User: The target is a response regulator transcription factor from Actinomyces israelii.

Target sequence: MGAAARGETVPGVDWAAALDADGDFVKEHLTSTEARVLACYASGATSTAVAQEMGLSPCTVNTYVSRIRDKYRAVGRPVCSRVDLFRRAVEDGLLPCVCCS

Starting antibody Fv, numbered sequentially along each chain: VH: EVQLQESGPSLVKPSQTLSLTCSVTGDSSTISEWSWIRKFPGNKLEYMGYIFLIGLINYHPSLKSRISITRDTSKNQYYLQLNSVTTEDTATYYCARSNLQYWGQGTSVTVSS VL: DIVLTQSPATLSVTPGDSVSLSCRASQSIGDELHWYQQKSHESPRLLIKYASTLESGIPSRFSGSGSGTDFTLSINSVETEDFGMYFCQQTYSLPETFGGGTKLEIK

The predicted pose of the binder on its target:
Amino acid sequence: MGAAARGETVPGVDWAAALDADGDFVKEHLTSTEARVLACYASGATSTAVAQEMGLSPCTVNTYVSRIRDKYRAVGRPVCSRVDLFRRAVEDGLLPCVCCS
Amino acid sequence: EVQLQESGPSLVKPSQTLSLTCSVTGDSSTISEWSWIRKFPGNKLEYMGYIFLIGLINYHPSLKSRISITRDTSKNQYYLQLNSVTTEDTATYYCARSNLQYWGQGTSVTVSS
Amino acid sequence: DIVLTQSPATLSVTPGDSVSLSCRASQSIGDELHWYQQKSHESPRLLIKYASTLESGIPSRFSGSGSGTDFTLSINSVETEDFGMYFCQQTYSLPETFGGGTKLEIK
Repeated sequence: MGAAARGETVPGVDWAAALDADGDFVKEHLTSTEARVLACYASGATSTAVAQEMGLSPCTVNTYVSRIRDKYRAVGRPVCSRVDLFRRAVEDGLLPCVCCS
Repeated sequence: EVQLQESGPSLVKPSQTLSLTCSVTGDSSTISEWSWIRKFPGNKLEYMGYIFLIGLINYHPSLKSRISITRDTSKNQYYLQLNSVTTEDTATYYCARSNLQYWGQGTSVTVSS
Repeated sequence: DIVLTQSPATLSVTPGDSVSLSCRASQSIGDELHWYQQKSHESPRLLIKYASTLESGIPSRFSGSGSGTDFTLSINSVETEDFGMYFCQQTYSLPETFGGGTKLEIK
């Protein structure tokens, strides 16, 4: 990933894959809060960091992650790990594909 | 403490592009959401959209064809661009951060000939 | 889109009165409703998050209740600094939406 430092936007990831949260799964199955939690958590943030950003407790963040996993399972797209969640978030338009630059 | 300040023109002609900047100071978070909200005459609030992390963007569907939210991390600035404005875009524009926990002071924008 | 209907549109009270403001959602939104206060010439301020959780630094005379479609913001013993606009906001479904507001004014 290349970047220009002279006051221009600095992409840490491929900006061509910057994503709109209007994907079918996101629109039909996730609340707005769940989509934000998924994006944060799937990209590697701790439950504590997500909690601070969202105005939640870390325990509540873990509950949201569990709900998100259940919603994926309910549509035949199970997730077992954070890596699985990351892949699903990319598929569903919440995160950019890191390998597409 | 996180502080936000909007800047940009107070008057824009119809069909032009409205460009606003949100300057951020005091940010200590490693995860940040930056949002643009506007308040129309008559006290109606609209969540225009947000940018999250480096690339997660969500826009209000009615604005999606003409809105852009971007950032410049070297300047700690966040931008709103709204193309093809009409008088219906006259509003006070706010930037906000961290799921609307922090708000800027707002900047009044009038779209008029 | 989820429509949030706030009532009443205006509520005129004397300091010391206790009041309740209503927000009704067009569909169930669980507990994903948040309350903001906006005084004249100020930016909105978060009061209550997730229906009933008081934001840090907000006086305990404010409280929120409800779930599903019917939500209430209560102010016990209104003080003079409480007059202004109150908005509810939902984060359940995109696009996130605000209610039309309730103006709390001095009688």

Expert: All structures and binding effects here are model predictions, not experimental findings.

User: With H: and L: marking the antibody's heavy and light chains, and target residues unprefixed, what do H:I31E and H:F52Y do to affinity?

Expert: They are predicted to reduce it. H:Ile31 packs against Cys40, Ala45, Ala49 and Glu53, and H:Phe52 against Cys40. The variant has no reliable pose, but a carboxylate plausibly suits neither that mostly nonpolar patch nor the nearby Glu53.

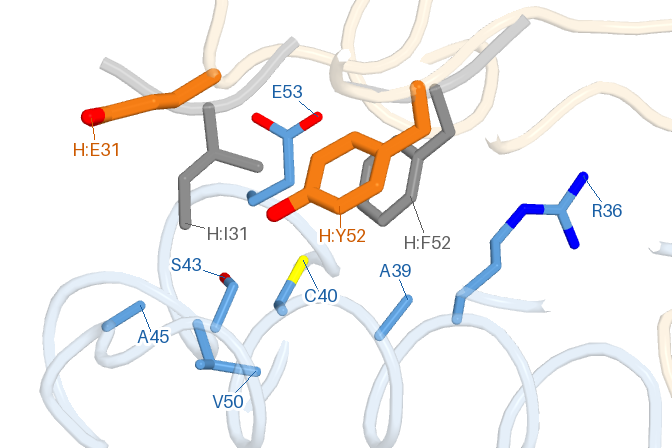
H:I31E and H:F52Y near Cys40, Ala45 and Glu53, with old side chains gray, new ones orange and target residues blue. These views use one predicted model apiece and draw its polar contacts as dashes; only those that persist from model to model count as bonds in the text.

User: Do H:S32A and H:L56Y improve binding?

Expert: Yes, in the prediction, and this becomes the incumbent. H:Leu56 packs only on Leu94, whereas the tyrosine also reaches Ala21, Ala35, Arg36 and Ala39. Position H:32 grazes Glu53 either way. The pose shifts, and H:Ser29 gains a hydrogen bond to Glu53. The ring's wider coverage probably helps, though neither mutation is tested alone.

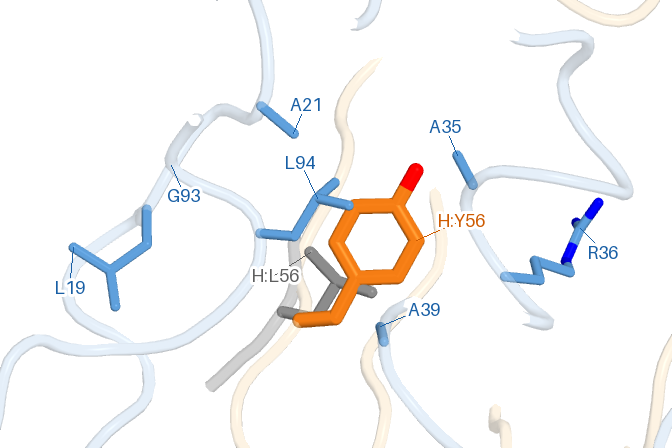
H:L56Y with Ala21, Ala35, Arg36, Ala39 and Leu94.

User: What is the expected effect of H:E33L, H:N99Q and L:L94W?

Expert: They are expected to diminish binding. H:Leu33 packs on Arg36 but gives up the glutamate's salt bridge to it and the backbone hydrogen bond to Glu53. H:Gln99 trades a hydrogen bond to Met54's backbone for one to Arg36, and L:Trp94 only brushes Ser32, where leucine packs. H:Ile54 also loses Cys40 and Ser43, so no single cause stands out.

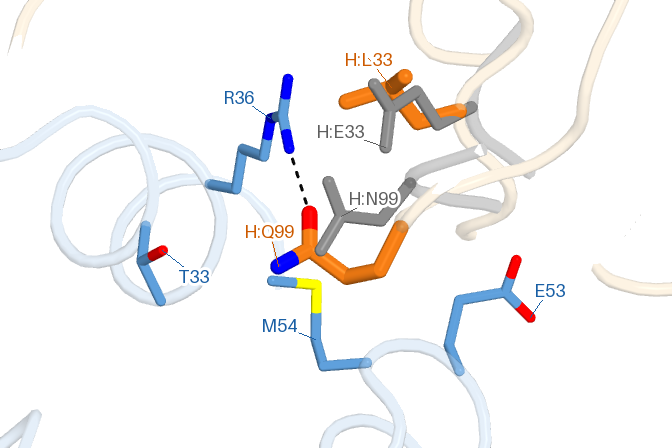
H:E33L and H:N99Q with Arg36, Glu53 and Met54.

User: If the binder carried H:I31W, H:F52L and L:Y92N, would binding get stronger?

Expert: No, it is predicted to weaken sharply. The pose shifts, with H:Trp31 lying toward Ser43 and Gly44 and leaving Ala49, Val50 and Glu53. H:Leu52 loses the ring's packing on Arg36 and Cys40. L:Asn92 keeps the backbone hydrogen bond to Ser32 but no longer packs on Thr31. Tryptophan may be too bulky, and the other two too small.

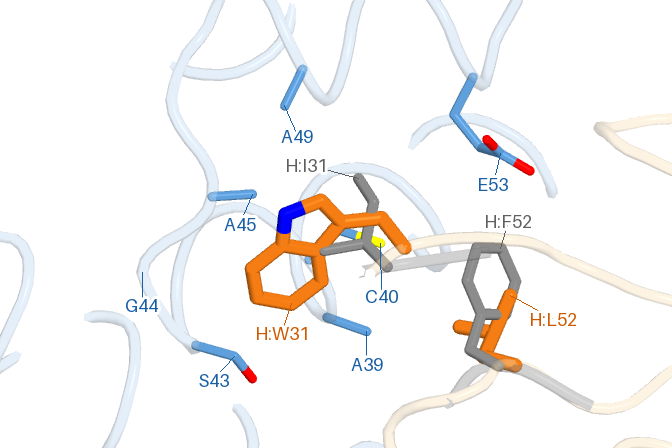
H:I31W and H:F52L with Cys40, Ser43, Gly44 and Ala49.

User: What do H:I31L, L:Y50K and L:E96Y do to affinity?

Expert: They greatly reduce predicted affinity, leaving no trustworthy pose. In the incumbent, L:Tyr50 hydrogen-bonds to Met54's backbone and packs on Leu56, while L:Glu96 bonds to Ser32 and forms a salt bridge with Arg36. Losing that ring and that charge could outweigh the subtler reshaping at H:31.

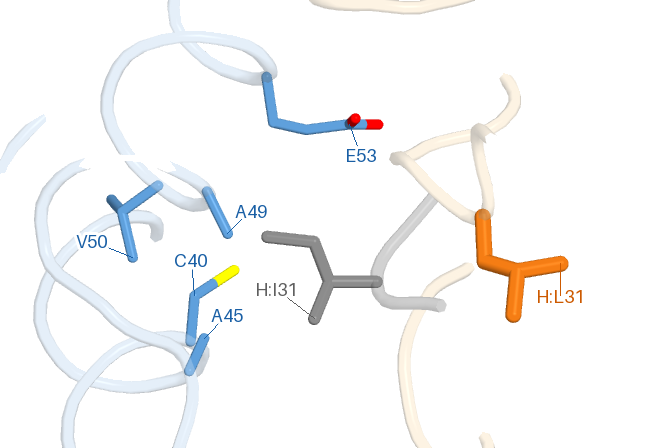
H:I31L, laid onto the earlier design's pose, with Cys40, Ala45, Ala49 and Val50.

User: Do H:Y59P, H:S98D and L:Y50F improve binding?

Expert: No, modelled binding is much worse, with no dependable pose. H:Ser98 hydrogen-bonds to Glu53, so aspartate would put like charges together. L:Phe50 lacks the hydroxyl that presumably bonds to Met54's backbone. H:Tyr59 hardly meets the target, though proline could distort its own backbone.

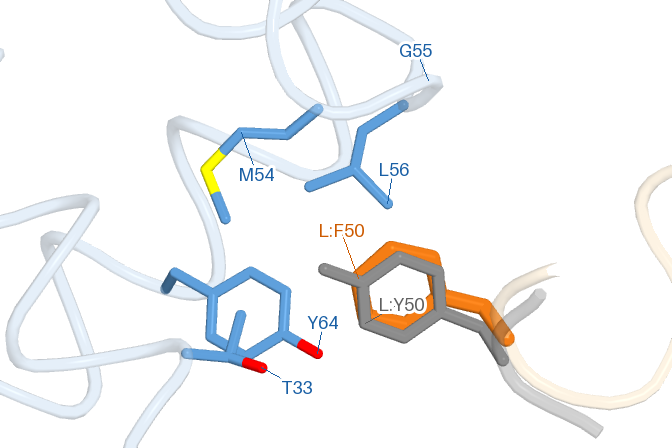
L:Y50F with Met54, Gly55 and Leu56.

User: What should I expect from H:E33K, H:I54S and H:Y56Q?

Expert: Expect a large loss of binding. No pose is convincing, but lysine would face Arg36 with the same charge. Serine and glutamine also remove nonpolar surface where H:Ile54 packs on Ala39, Cys40, Ser43 and Leu95, and where H:Tyr56 covers Ala39 and Leu94.

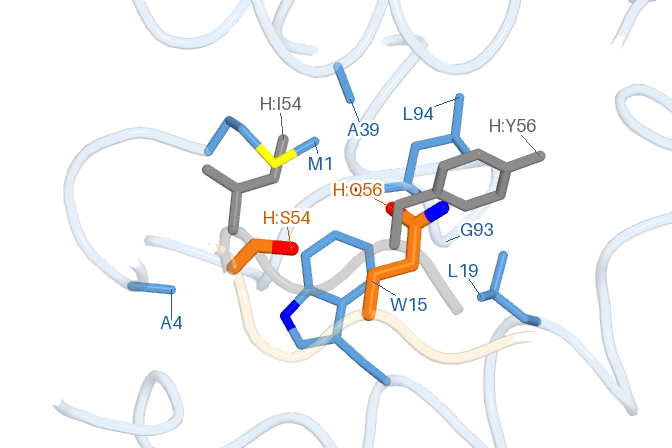
H:I54S and H:Y56Q with Ala39, Gly93 and Leu94.

User: Would binding get stronger with H:N99Q and L:E96D?

Expert: No, it is predicted to stay about the same, so the incumbent stands. H:Gln99 packs on Arg36 in place of asparagine's contacts with Met54. The shorter L:Asp96 keeps both the Ser32 hydrogen bond and the Arg36 salt bridge, suggesting that either acid can serve there.

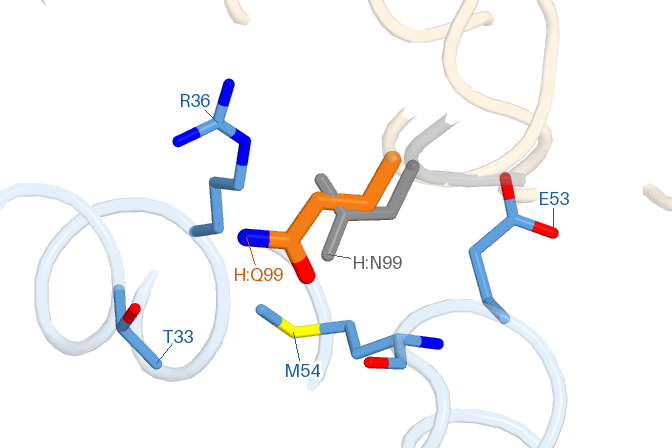
H:N99Q with Arg36 and Met54.

User: What do H:I51V, H:S98I and L:Y50W do to affinity?

Expert: They lower it steeply in the prediction, and the pose is uncertain. H:Ile51 is only marginally in contact. H:Ile98 cannot make serine's side-chain hydrogen bond to Glu53, and L:Trp50 replaces the tyrosine hydroxyl with a bulkier ring. As in step six, losing these hydroxyls may matter, but their effects cannot be separated.

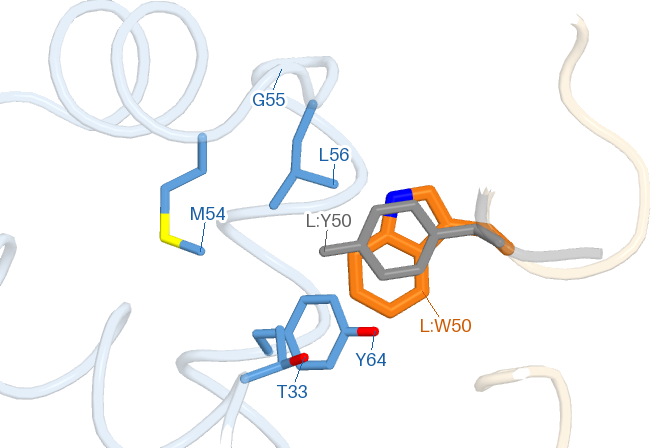
L:Y50W with Met54, Gly55 and Leu56.

User: Do H:E33L, L:L94W and L:E96D improve binding?

Expert: Yes, computed binding improves, and all three pass into the incumbent. H:Leu33 keeps the backbone hydrogen bond to Glu53 but drops the Arg36 salt bridge. L:Asp96 still pairs with Arg36, and L:Trp94 only skims Ser32 and Arg36. These contacts do not explain the gain. Step three has the same leucine and tryptophan, so their effect appears to depend on the residues at H:99 and L:96.

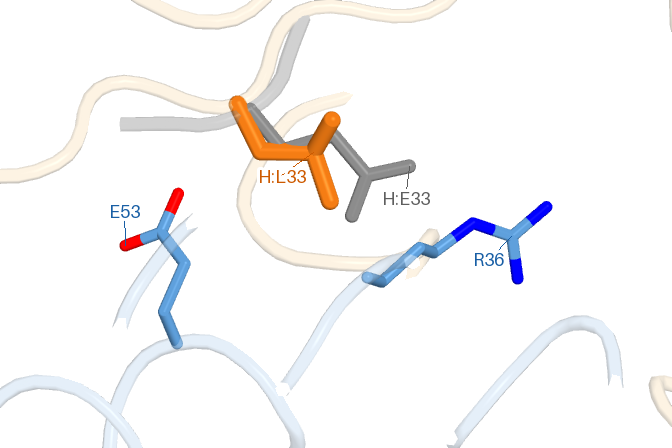
H:E33L with Arg36 and Glu53, the old binder laid onto the new pose.

User: What is the expected effect of H:F52L, H:Y59D and L:Y92N?

Expert: Binding is expected to diminish greatly. H:Leu52 keeps Ala39 but loses Arg36 and Cys40. L:Asn92 loses the Ser32 backbone bond and most contact with Thr31, and the pose shifts. Position H:59 makes no steady contact either way. Step four removes the same rings at H:52 and L:92, suggesting that at least one matters.

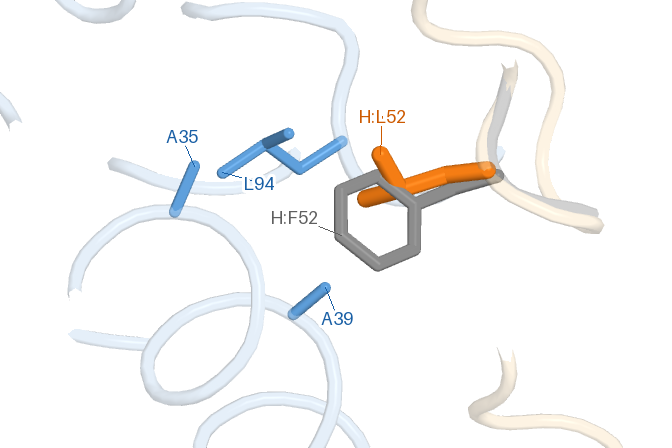
H:F52L with Ala35, Ala39 and Leu94, the old binder laid onto the new pose.

User: If the binder carried H:L33E, H:F52L and H:N99Q, would it bind more tightly?

Expert: No, it would weaken instead, according to the prediction. H:Glu33 restores its Arg36 salt bridge, and H:Gln99 packs on Arg36 where asparagine hydrogen-bonds. H:Leu52, however, retains only a glancing contact with Ala39. The regained charge pair does not carry the combination, possibly because the lost aromatic packing matters more.

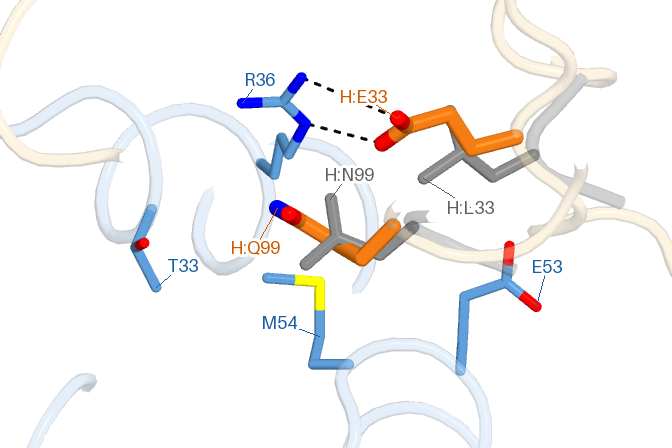
H:L33E and H:N99Q with Arg36, Glu53 and Met54.

User: What do H:I54K, L:E32K and L:K49R do to affinity?

Expert: They reduce modelled affinity substantially. H:Lys54 gives up isoleucine's packing on Ser43 and Leu95. L:Lys32 reaches Tyr64 but loses glutamate's hydrogen bonds to Thr31 and Thr33. L:Arg49 rests on Gly55 just as lysine does, so the two new lysines are the likelier causes.

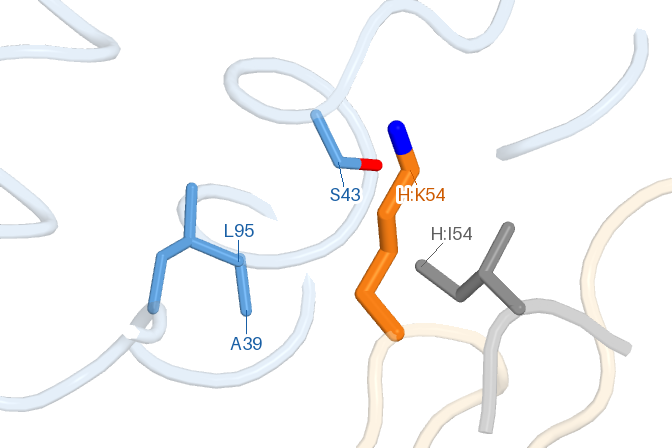
H:I54K with Ala39, Ser43 and Leu95.

User: Do H:I54F, H:N99Q and H:Q101M improve binding?

Expert: Yes, predicted binding improves, making this the incumbent. H:Phe54 keeps Ser43 and Leu95 and adds Ala39 and Cys40. H:Gln99 keeps Arg36 and Met54 and adds a hydrogen bond to Thr33. H:Met101 exchanges hydrogen bonds to the backbone of Gln52 and Glu53 for packing on Gly55. The ring plausibly fills its largely nonpolar patch better, though its share is not isolated.

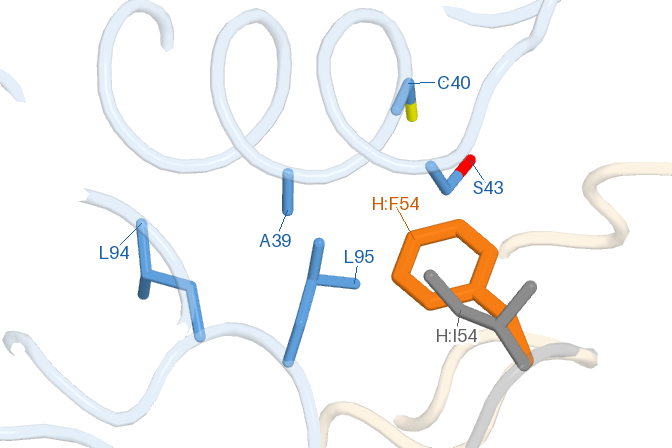
H:I54F with Ala39, Cys40, Ser43 and Leu95.

User: What effect is expected from H:L33I, H:R97D and L:E32H?

Expert: A large drop in binding is expected, and no pose is credible. H:Arg97 forms a salt bridge with Glu53, which aspartate would probably repel. Histidine may not reproduce L:Glu32's bonds to Thr31 and Thr33, and isoleucine could disturb H:Leu33's fit against Glu53.

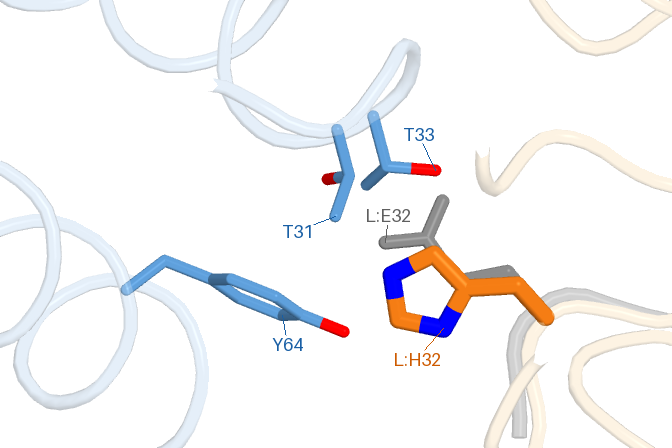
L:E32H with Thr31, Thr33 and Tyr64.

User: Would H:I31D, H:Y50T and L:T91H strengthen binding?

Expert: No, the prediction is far weaker binding in a shifted pose. H:Asp31 replaces isoleucine's packing with a negative charge near Glu53. H:Thr50 loses tyrosine's packing on Arg36. L:His91 still hydrogen-bonds to Ser32 and Thr33 but loses the backbone pairing with Thr33. Each could contribute.

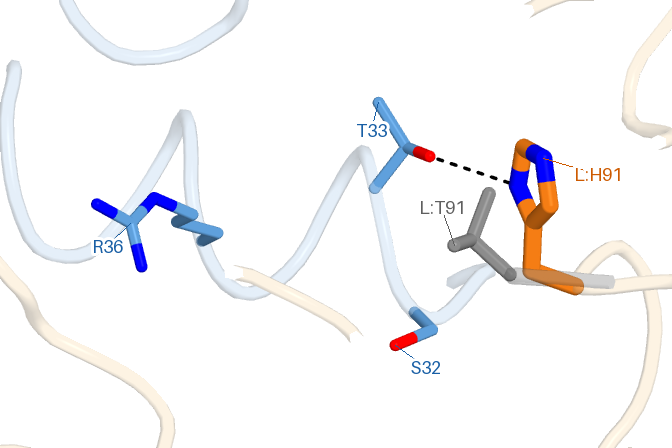
L:T91H with Ser32, Thr33 and Arg36.

User: Which design is best overall?

Expert: The incumbent from step fourteen, which has a confidently modelled interface and is predicted to bind far better than the start. It carries H:S32A, H:E33L, H:I54F, H:L56Y, H:N99Q, H:Q101M, L:L94W and L:E96D.

Final sequences: VH: EVQLQESGPSLVKPSQTLSLTCSVTGDSSTIALWSWIRKFPGNKLEYMGYIFLFGYINYHPSLKSRISITRDTSKNQYYLQLNSVTTEDTATYYCARSQLMYWGQGTSVTVSS VL: DIVLTQSPATLSVTPGDSVSLSCRASQSIGDELHWYQQKSHESPRLLIKYASTLESGIPSRFSGSGSGTDFTLSINSVETEDFGMYFCQQTYSWPDTFGGGTKLEIK

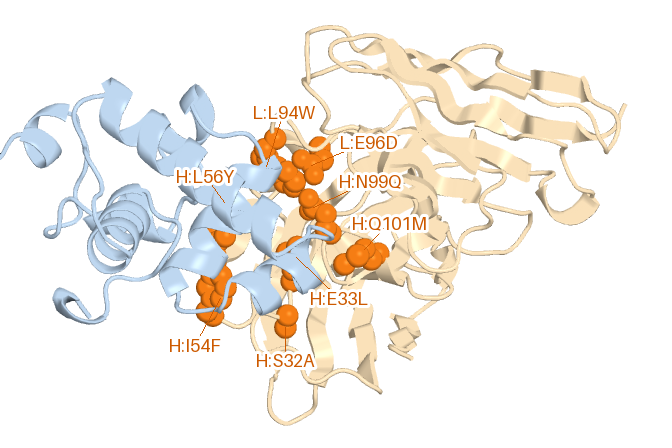
The final complex, with the target pale blue, the binder pale orange and side chains that differ from the start as orange spheres.

User: What does this target want from a binder?

Expert: The predictions favor nonpolar coverage of the helical surface around Ala39 and Cys40 and the adjacent Leu94 and Leu95, using phenylalanine at H:52 and H:54 and tyrosine at H:56. They favor isoleucine at H:31, against Ala45, Ala49 and Val50.

They also favor matched polar partners. Glu53 takes H:Arg97 and the hydroxyls of H:Ser29 and H:Ser98. Arg36 takes an acid at L:96 and packing from H:Tyr50, while H:33 can be leucine in the right combination. The stretch from Thr31 to Thr33 bonds to L:Glu32 and the backbone of L:Thr91 and L:Tyr92, and Met54's backbone bonds to L:Tyr50.

The predictions disfavor acids near Glu53, lysine facing Arg36, polar residues at H:54 and H:56, and losing the rings at H:52 and L:92 or the tyrosine at L:50. Every step combines mutations, so these preferences for individual positions remain inferences.